Scientist: The binder covers an exposed strand and a neighbouring pair of helices on its target, a DUF7782 domain-containing protein from Mycobacteriales.

The target sequence is: MIEEITGAGEEITGPEAQAFLTRRRYLRETSDAELLDKRLSVAPVMLEEHSLPGEEGWQQVGSAVRRPGGPAAVLGVDEVSRALLAGCRGQVPLQTLIELLAGFHGVDPDALATAALPVVREAIGRGILYEAN

The starting 65-residue minibinder is: QSAEFYELFRRFLDIEDEAIRESRSEEDIDADGGRRRRYPFYFDPKQEAQFLAILRRLYEILRAQ

Here is the predicted structure of the unmutated complex.
């Protein structure tokens, strides 16, 4: 089972492997409707901005959030997903954050939820978001 | 959405930008000449309190609709 996770036949043991399996189980067992009712929290992460030199100075070409010390815990973000993550403070349901963002941007909340849920699931799987108690 | 809603949401975003701007950054230049800057993605206690107060107010406005 752990060897399948690596795909290379290496043994991965200890707390990180267990945390990964726990997050996978959570995602498998939590429906979209249930997830929208959860109060999620962002882990202590770094925002990473990537820029390239251009004719008029630095031009930003990407953004990501990263857990400290782990390249496997990186999630690319745009302006909308960054704001969503910033709002994940364990205080309001995910659906509420989606509705706030949709209202601000003048978009259909159901369409935004459809777009945001895969991003939220990826963030949970990478340990960037977690369910607050 | 009301003008109050947009003003509060703007302030919500501004607190995040302020926290980033006030943080100490780490910077690397990669092999292709690209720049990567890293900022803590968290607030100090004052910023956290302001952020949560705005979030709660936005939630109240949304629920009243």

How do they fit together?

Colleague: The binder's second strand pairs with the target's strand from Val45 to Ser51. Its two helices cover a largely hydrophobic patch including the target's Ala86, Leu100 and Phe104, with salt bridges to Arg82 and Arg89 nearby. None of these binders has been made or tested; structures and outcomes alike are computed.

Scientist: Each mutant carries one binder swap and is compared with the parent sequence, the best so far. Is glutamate 26 to threonine expected to increase affinity?

Colleague: No; no change is expected. Neither side chain makes steady contact with the target from this spot on the binder's first strand, which probably explains the indifference. The parent sequence stays.

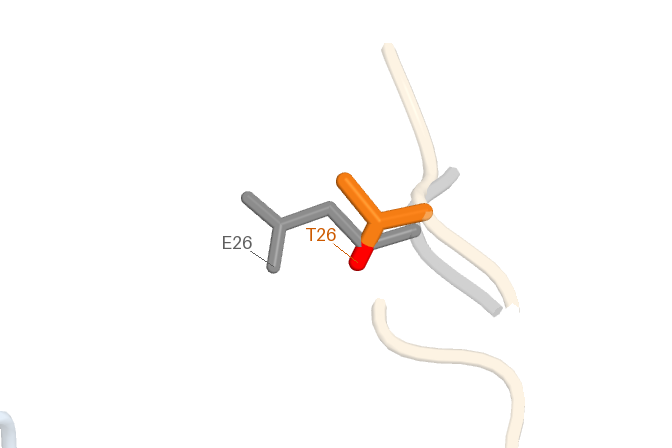
Glutamate 26 to threonine, with the old side chain gray and the new one orange; target residues, blue in these close-ups, are too distant to appear here. In every panel, a dashed line is a polar contact in that particular model; the text follows the consensus of the predictions, so the two can differ.

Scientist: Is predicted binding lower or higher after arginine 37 to histidine?

Colleague: Lower, so we keep arginine. Both residues form the second strand's backbone hydrogen bond to the target's Glu49, but the binder's Ile29 loses Trp58 and its Arg56 loses Gln91. Giving up a positive charge beside an acidic strand may also cost something.

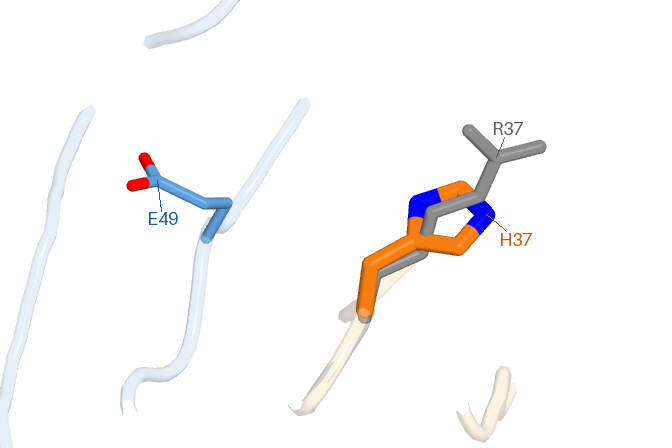
Arginine 37 to histidine, beside the target's Glu49.

Scientist: Tell me whether tyrosine 39 to leucine leaves modelled binding better or worse.

Colleague: Far worse, and tyrosine stays. It sits in the paired strand, hydrogen-bonding through its backbone to the target's Leu47 and resting against Glu49. The mutant cannot be placed reliably on the target, so any explanation is tentative. Leucine's weaker preference for strands might unsettle the pairing.

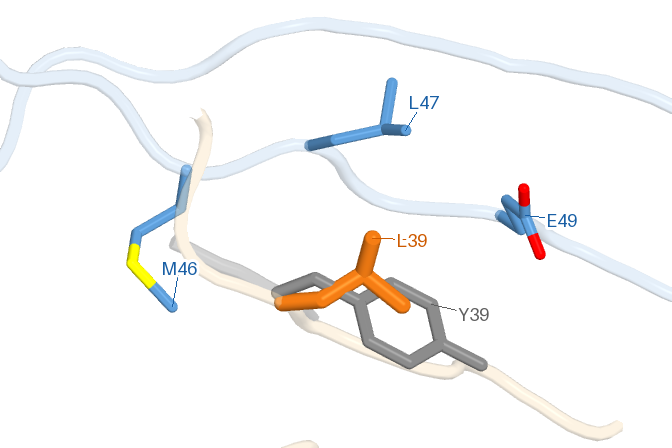
Tyrosine 39 to leucine, with the target's Met46, Leu47 and Glu49.

Scientist: True or false: with glutamate 48 to lysine, the binder is predicted to bind less well than the parent sequence.

Colleague: True, so the swap is dropped. The binder's Glu48, on its second helix, forms a salt bridge with the target's Arg89. Lysine finds no lasting partner, probably because it offers a positive charge to another positive charge.

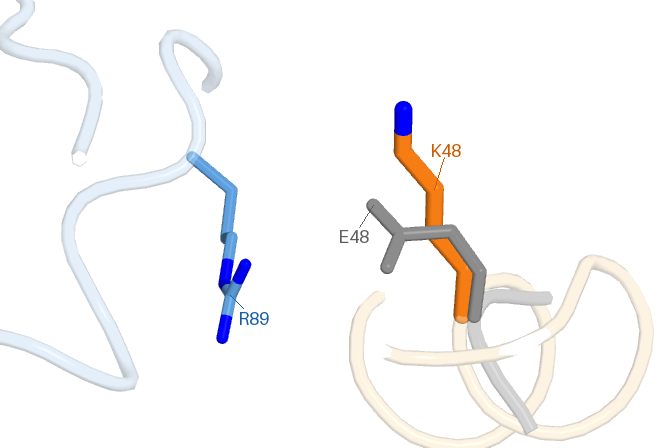
Glutamate 48 to lysine, near the target's Arg89.

Scientist: For predicted binding, is the phenylalanine 9 to valine mutant an improvement or a regression?

Colleague: An improvement, and it becomes the parent sequence. From the first helix, phenylalanine touches the target's Leu100, Leu101 and Phe104; valine gives up Leu101. The binder's Gln1 and Phe5 each lose some contact, but its Phe12 now reaches Gly87, Ile20 reaches Arg82 and Tyr59 reaches Pro93. The smaller side chain may let the helices settle more comfortably.

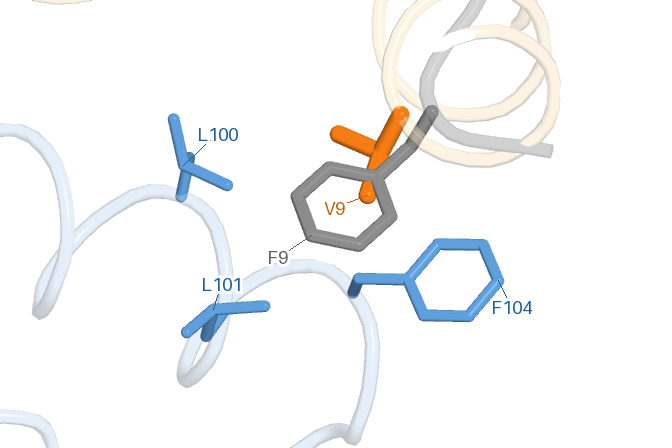
Phenylalanine 9 to valine, with the target's Leu100, Leu101 and Phe104.

Scientist: Should we expect tyrosine 6 to arginine to raise affinity?

Colleague: No; a decrease is expected, so tyrosine stays. Its ring, on the first helix, lies against the target's Phe104, whereas arginine only grazes Gly103 and Phe104. A flexible, charged chain seems a poor substitute for that aromatic packing.

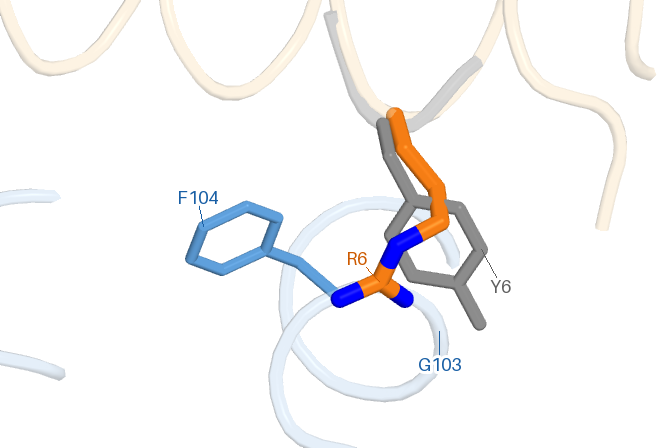
Tyrosine 6 to arginine, near the target's Gly103 and Phe104.

Scientist: Is computed binding lower or higher after tyrosine 59 to glycine?

Colleague: Lower, and we keep tyrosine. It extends from the second helix over the target's Val92, Pro93 and Thr96, while glycine hardly reaches Thr96. A new contact between the binder's Arg35 and the target's Ser51 evidently does not compensate. Glycine may also loosen the helix.

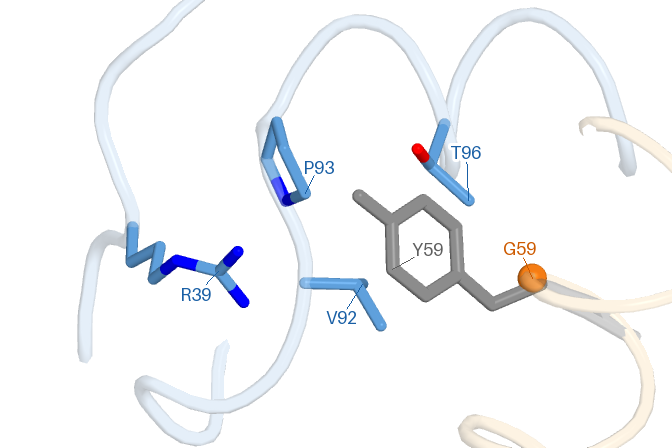
Tyrosine 59 to glycine, with the target's Arg39, Val92, Pro93 and Thr96.

Scientist: Does glutamate 16 to alanine leave predicted binding better or worse?

Colleague: Neither; it looks about equal, so the parent sequence stands. This first-helix glutamate forms a salt bridge with the target's Arg82 and touches Ala83 and Ala86. Alanine merely brushes Ala86, and several contacts elsewhere shift. The binder's Asp17 also pairs with Arg82, which may make the lost bridge dispensable.

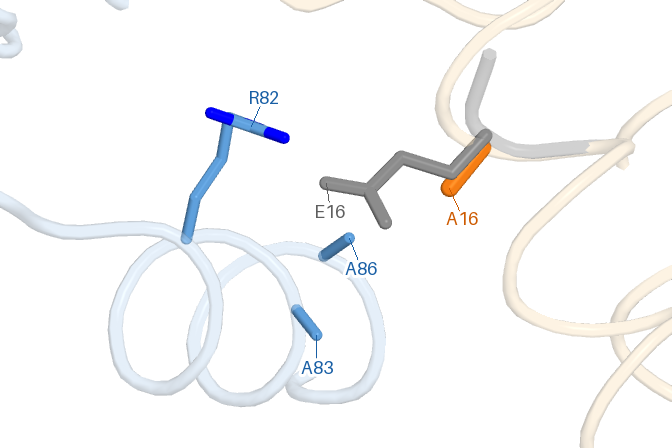
Glutamate 16 to alanine, with the target's Arg82, Ala83 and Ala86.

Scientist: True or false: with leucine 58 to phenylalanine, the modelled binder no longer holds the target as well.

Colleague: True, by a wide margin, so leucine stays. It meets the target's Leu100 from the second helix. Phenylalanine adds Thr96 and Glu99, but the binder's Phe5 loses Leu100 and its Arg10 loses Phe104. The ring may crowd the first helix out of position.

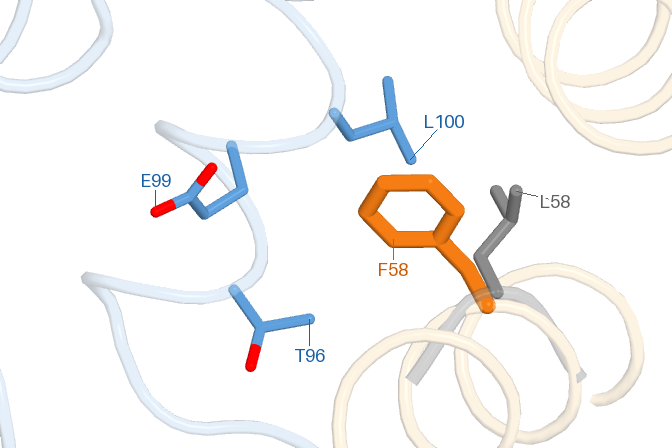
Leucine 58 to phenylalanine, with the target's Thr96, Glu99 and Leu100.

Scientist: Is the arginine 10 to phenylalanine mutant a predicted improvement or regression?

Colleague: A large regression, and it is dropped. Both side chains lie against the target's Phe104 from the first helix. The binder's Tyr39 loses its packing with the target's Leu47, but the contacts do not really explain a fall this large.

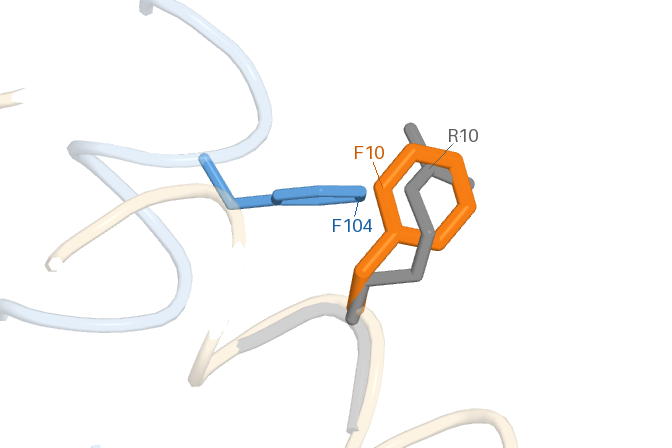
Arginine 10 to phenylalanine, beside the target's Phe104.

Scientist: Is arginine 10 to aspartate expected to increase affinity?

Colleague: No; a steep decrease is expected, so arginine stays. Short, acidic aspartate scarcely reaches the target's Phe104. Taken with the phenylalanine mutant, this suggests that the position needs arginine's length and positive charge, both of which can suit an aromatic neighbour.

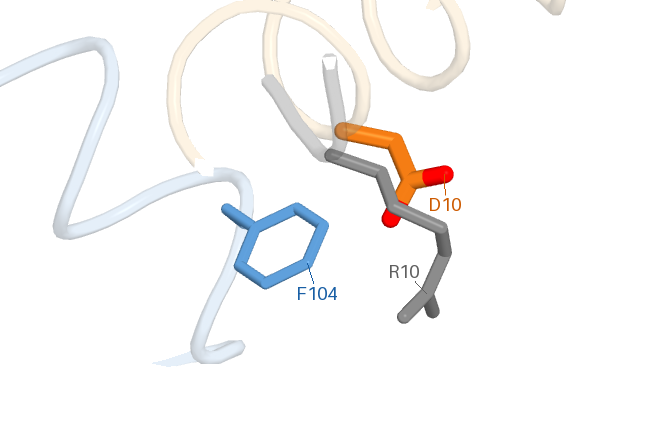
Arginine 10 to aspartate, near the target's Phe104.

Scientist: After phenylalanine 51 to methionine, is predicted binding lower or higher?

Colleague: Higher, and this mutant becomes the parent sequence. Phenylalanine, on the second helix, touches the target's Ala86, Gly87 and Arg89. Methionine keeps only Ala86, but the binder's Phe12 and Phe43 now reach that alanine too. A slimmer, flexible chain may let its neighbours close in.

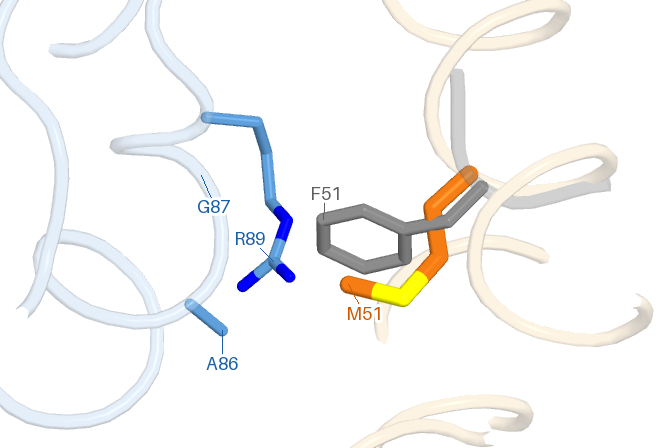
Phenylalanine 51 to methionine, with the target's Ala86, Gly87 and Arg89.

Scientist: Tell me whether valine 9 to tyrosine leaves computed binding better or worse.

Colleague: Much worse, so valine remains. Tyrosine reaches the target's Leu101 as well as Leu100 and Phe104, and the binder's Gln1 and Phe5 regain their old contacts. Yet its Arg10 loses Phe104, Phe43 loses Ala86, and Tyr39 loses a hydrogen bond to Glu49. As with phenylalanine, a ring here seems too bulky.

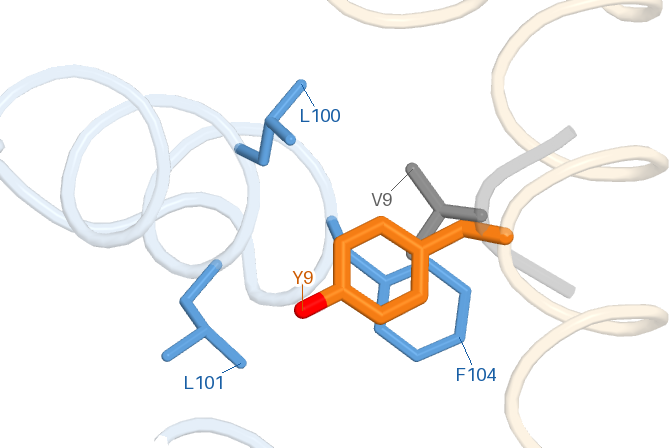
Valine 9 to tyrosine, with the target's Leu100, Leu101 and Phe104.

Scientist: True or false: leucine 58 to proline weakens predicted binding relative to the parent sequence.

Colleague: True, and severely, so we keep leucine. Proline makes only glancing contact with the target's Leu100, and the binder's Ile20, Tyr39 and Phe43 lose contacts farther away. Proline probably distorts the second helix. Considering phenylalanine too, this site appears to need a medium-sized, helix-friendly side chain.

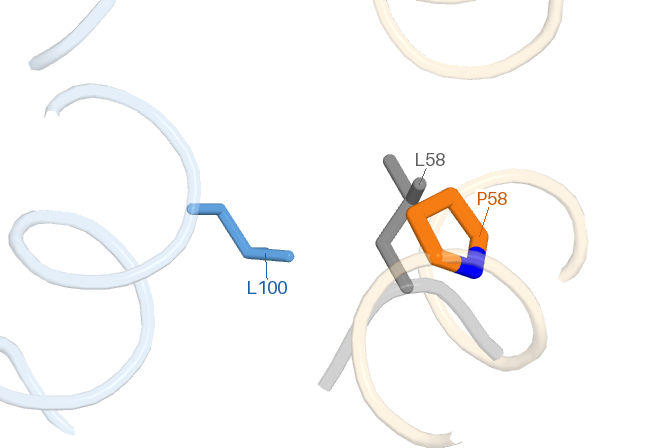
Leucine 58 to proline near the target's Leu100, with the old binder laid onto the new pose.

Scientist: In modelled binding, is the proline 40 to tryptophan mutant an improvement or a regression?

Colleague: Neither; it performs on par, and proline stays. Both touch the target's Met46 from the end of the paired strand, and tryptophan also reaches Pro68. The binder's Arg36 gains a salt bridge to the target's Glu48, while its Phe43 loses Ala86. Those changes may offset each other.

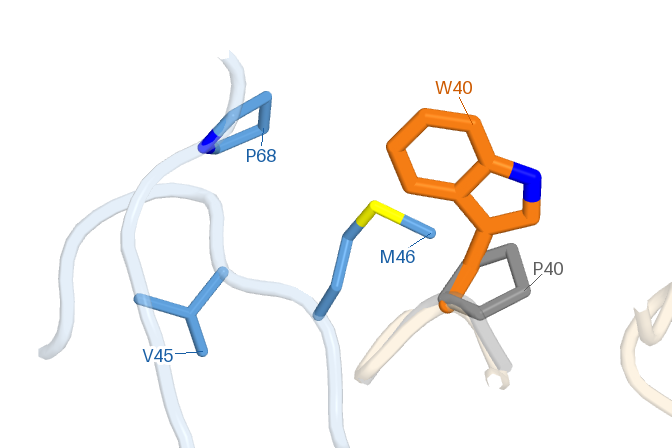
Proline 40 to tryptophan, with the target's Val45, Met46 and Pro68.

Scientist: Is an affinity gain expected from leucine 62 to phenylalanine?

Colleague: No; a loss is expected, so leucine stays. Near the end of the second helix, it touches the target's Glu99 and Leu100, whereas phenylalanine keeps only Glu99. The binder's Phe5 gains Phe104, but its Val9 loses Leu100 and Arg56 loses Gln91. The ring seems to disturb the packing around Leu100.

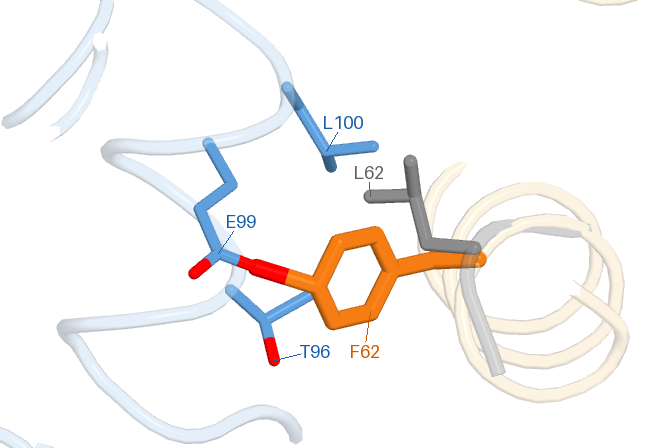
Leucine 62 to phenylalanine, with the target's Thr96, Glu99 and Leu100.

Scientist: Is predicted binding lower or higher after arginine 38 to isoleucine?

Colleague: Neither; essentially the same, so the parent sequence stands. Both lie against the target's Glu48 from the paired strand, and isoleucine adds Met46. Arginine has no salt bridge here in the parent sequence, which may be why its charge is expendable.

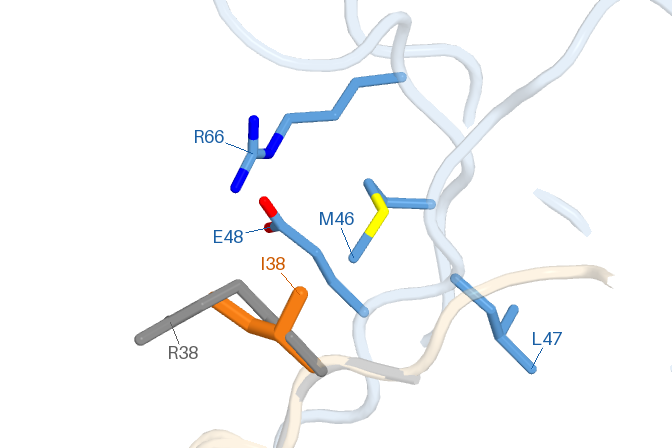
Arginine 38 to isoleucine, with the target's Met46, Leu47, Glu48 and Arg66.

Scientist: Does tyrosine 39 to isoleucine leave modelled binding better or worse?

Colleague: Better, and the swap is kept. Isoleucine gives up tyrosine's hydrogen bond to the target's Glu49, but still rests against it, keeps the backbone bond to Leu47 and packs against that leucine too. The binder's Arg37 gains a salt bridge to Glu49. Since leucine fares so poorly here, hydrophobicity alone is insufficient; isoleucine's branching next to the backbone probably helps by favoring a strand.

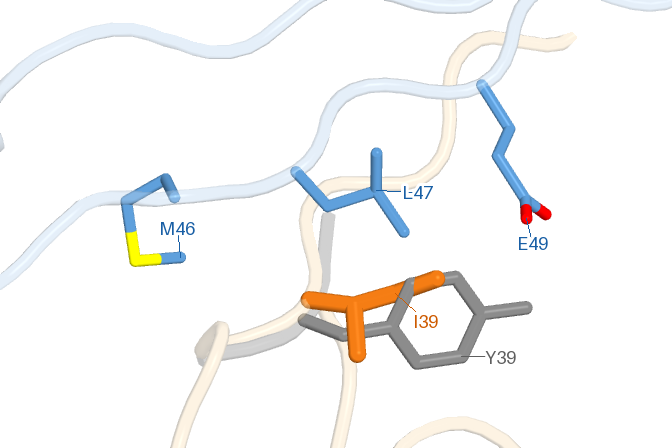
Tyrosine 39 to isoleucine, with the target's Met46, Leu47 and Glu49.

Scientist: Which design comes out best overall?

Colleague: The one combining phenylalanine 9 to valine, phenylalanine 51 to methionine and tyrosine 39 to isoleucine. It is predicted to bind far better than the starting design, with a confidently modelled interface.

Its sequence is: QSAEFYELVRRFLDIEDEAIRESRSEEDIDADGGRRRRIPFYFDPKQEAQMLAILRRLYEILRAQ

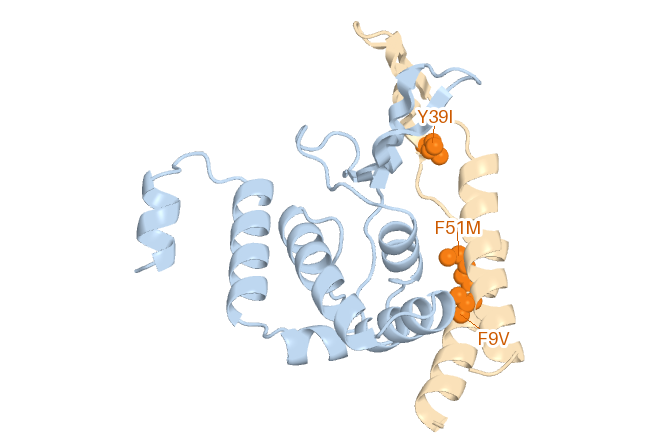
The whole final complex, with the target pale blue, the binder pale orange and the side chains that differ from the start as orange spheres.

Scientist: So what does this target want from a binder?

Colleague: The predictions favor a strand paired with the target's Val45 to Ser51, with isoleucine at binder position 39 and arginine at 37 facing Glu49. Around the target's Leu100 and Phe104, they favor a small valine at 9, leucines at 58 and 62, tyrosine at 6 and arginine at 10. They also favor the binder's flexible Met51 against Ala86, its broad Tyr59 over Val92, Pro93 and Thr96, and its acidic Glu48 opposite Arg89. Binder positions 16, 26, 38 and 40 tolerate the swaps tried.

The predictions argue against rings at binder positions 9, 10, 51, 58 and 62, proline at 58, glycine at 59, leucine at 39, histidine at 37, arginine at 6, and charge reversal at 10 or 48. On this surface, a side chain that leaves its neighbours room to pack often does better than one that touches more of the target itself.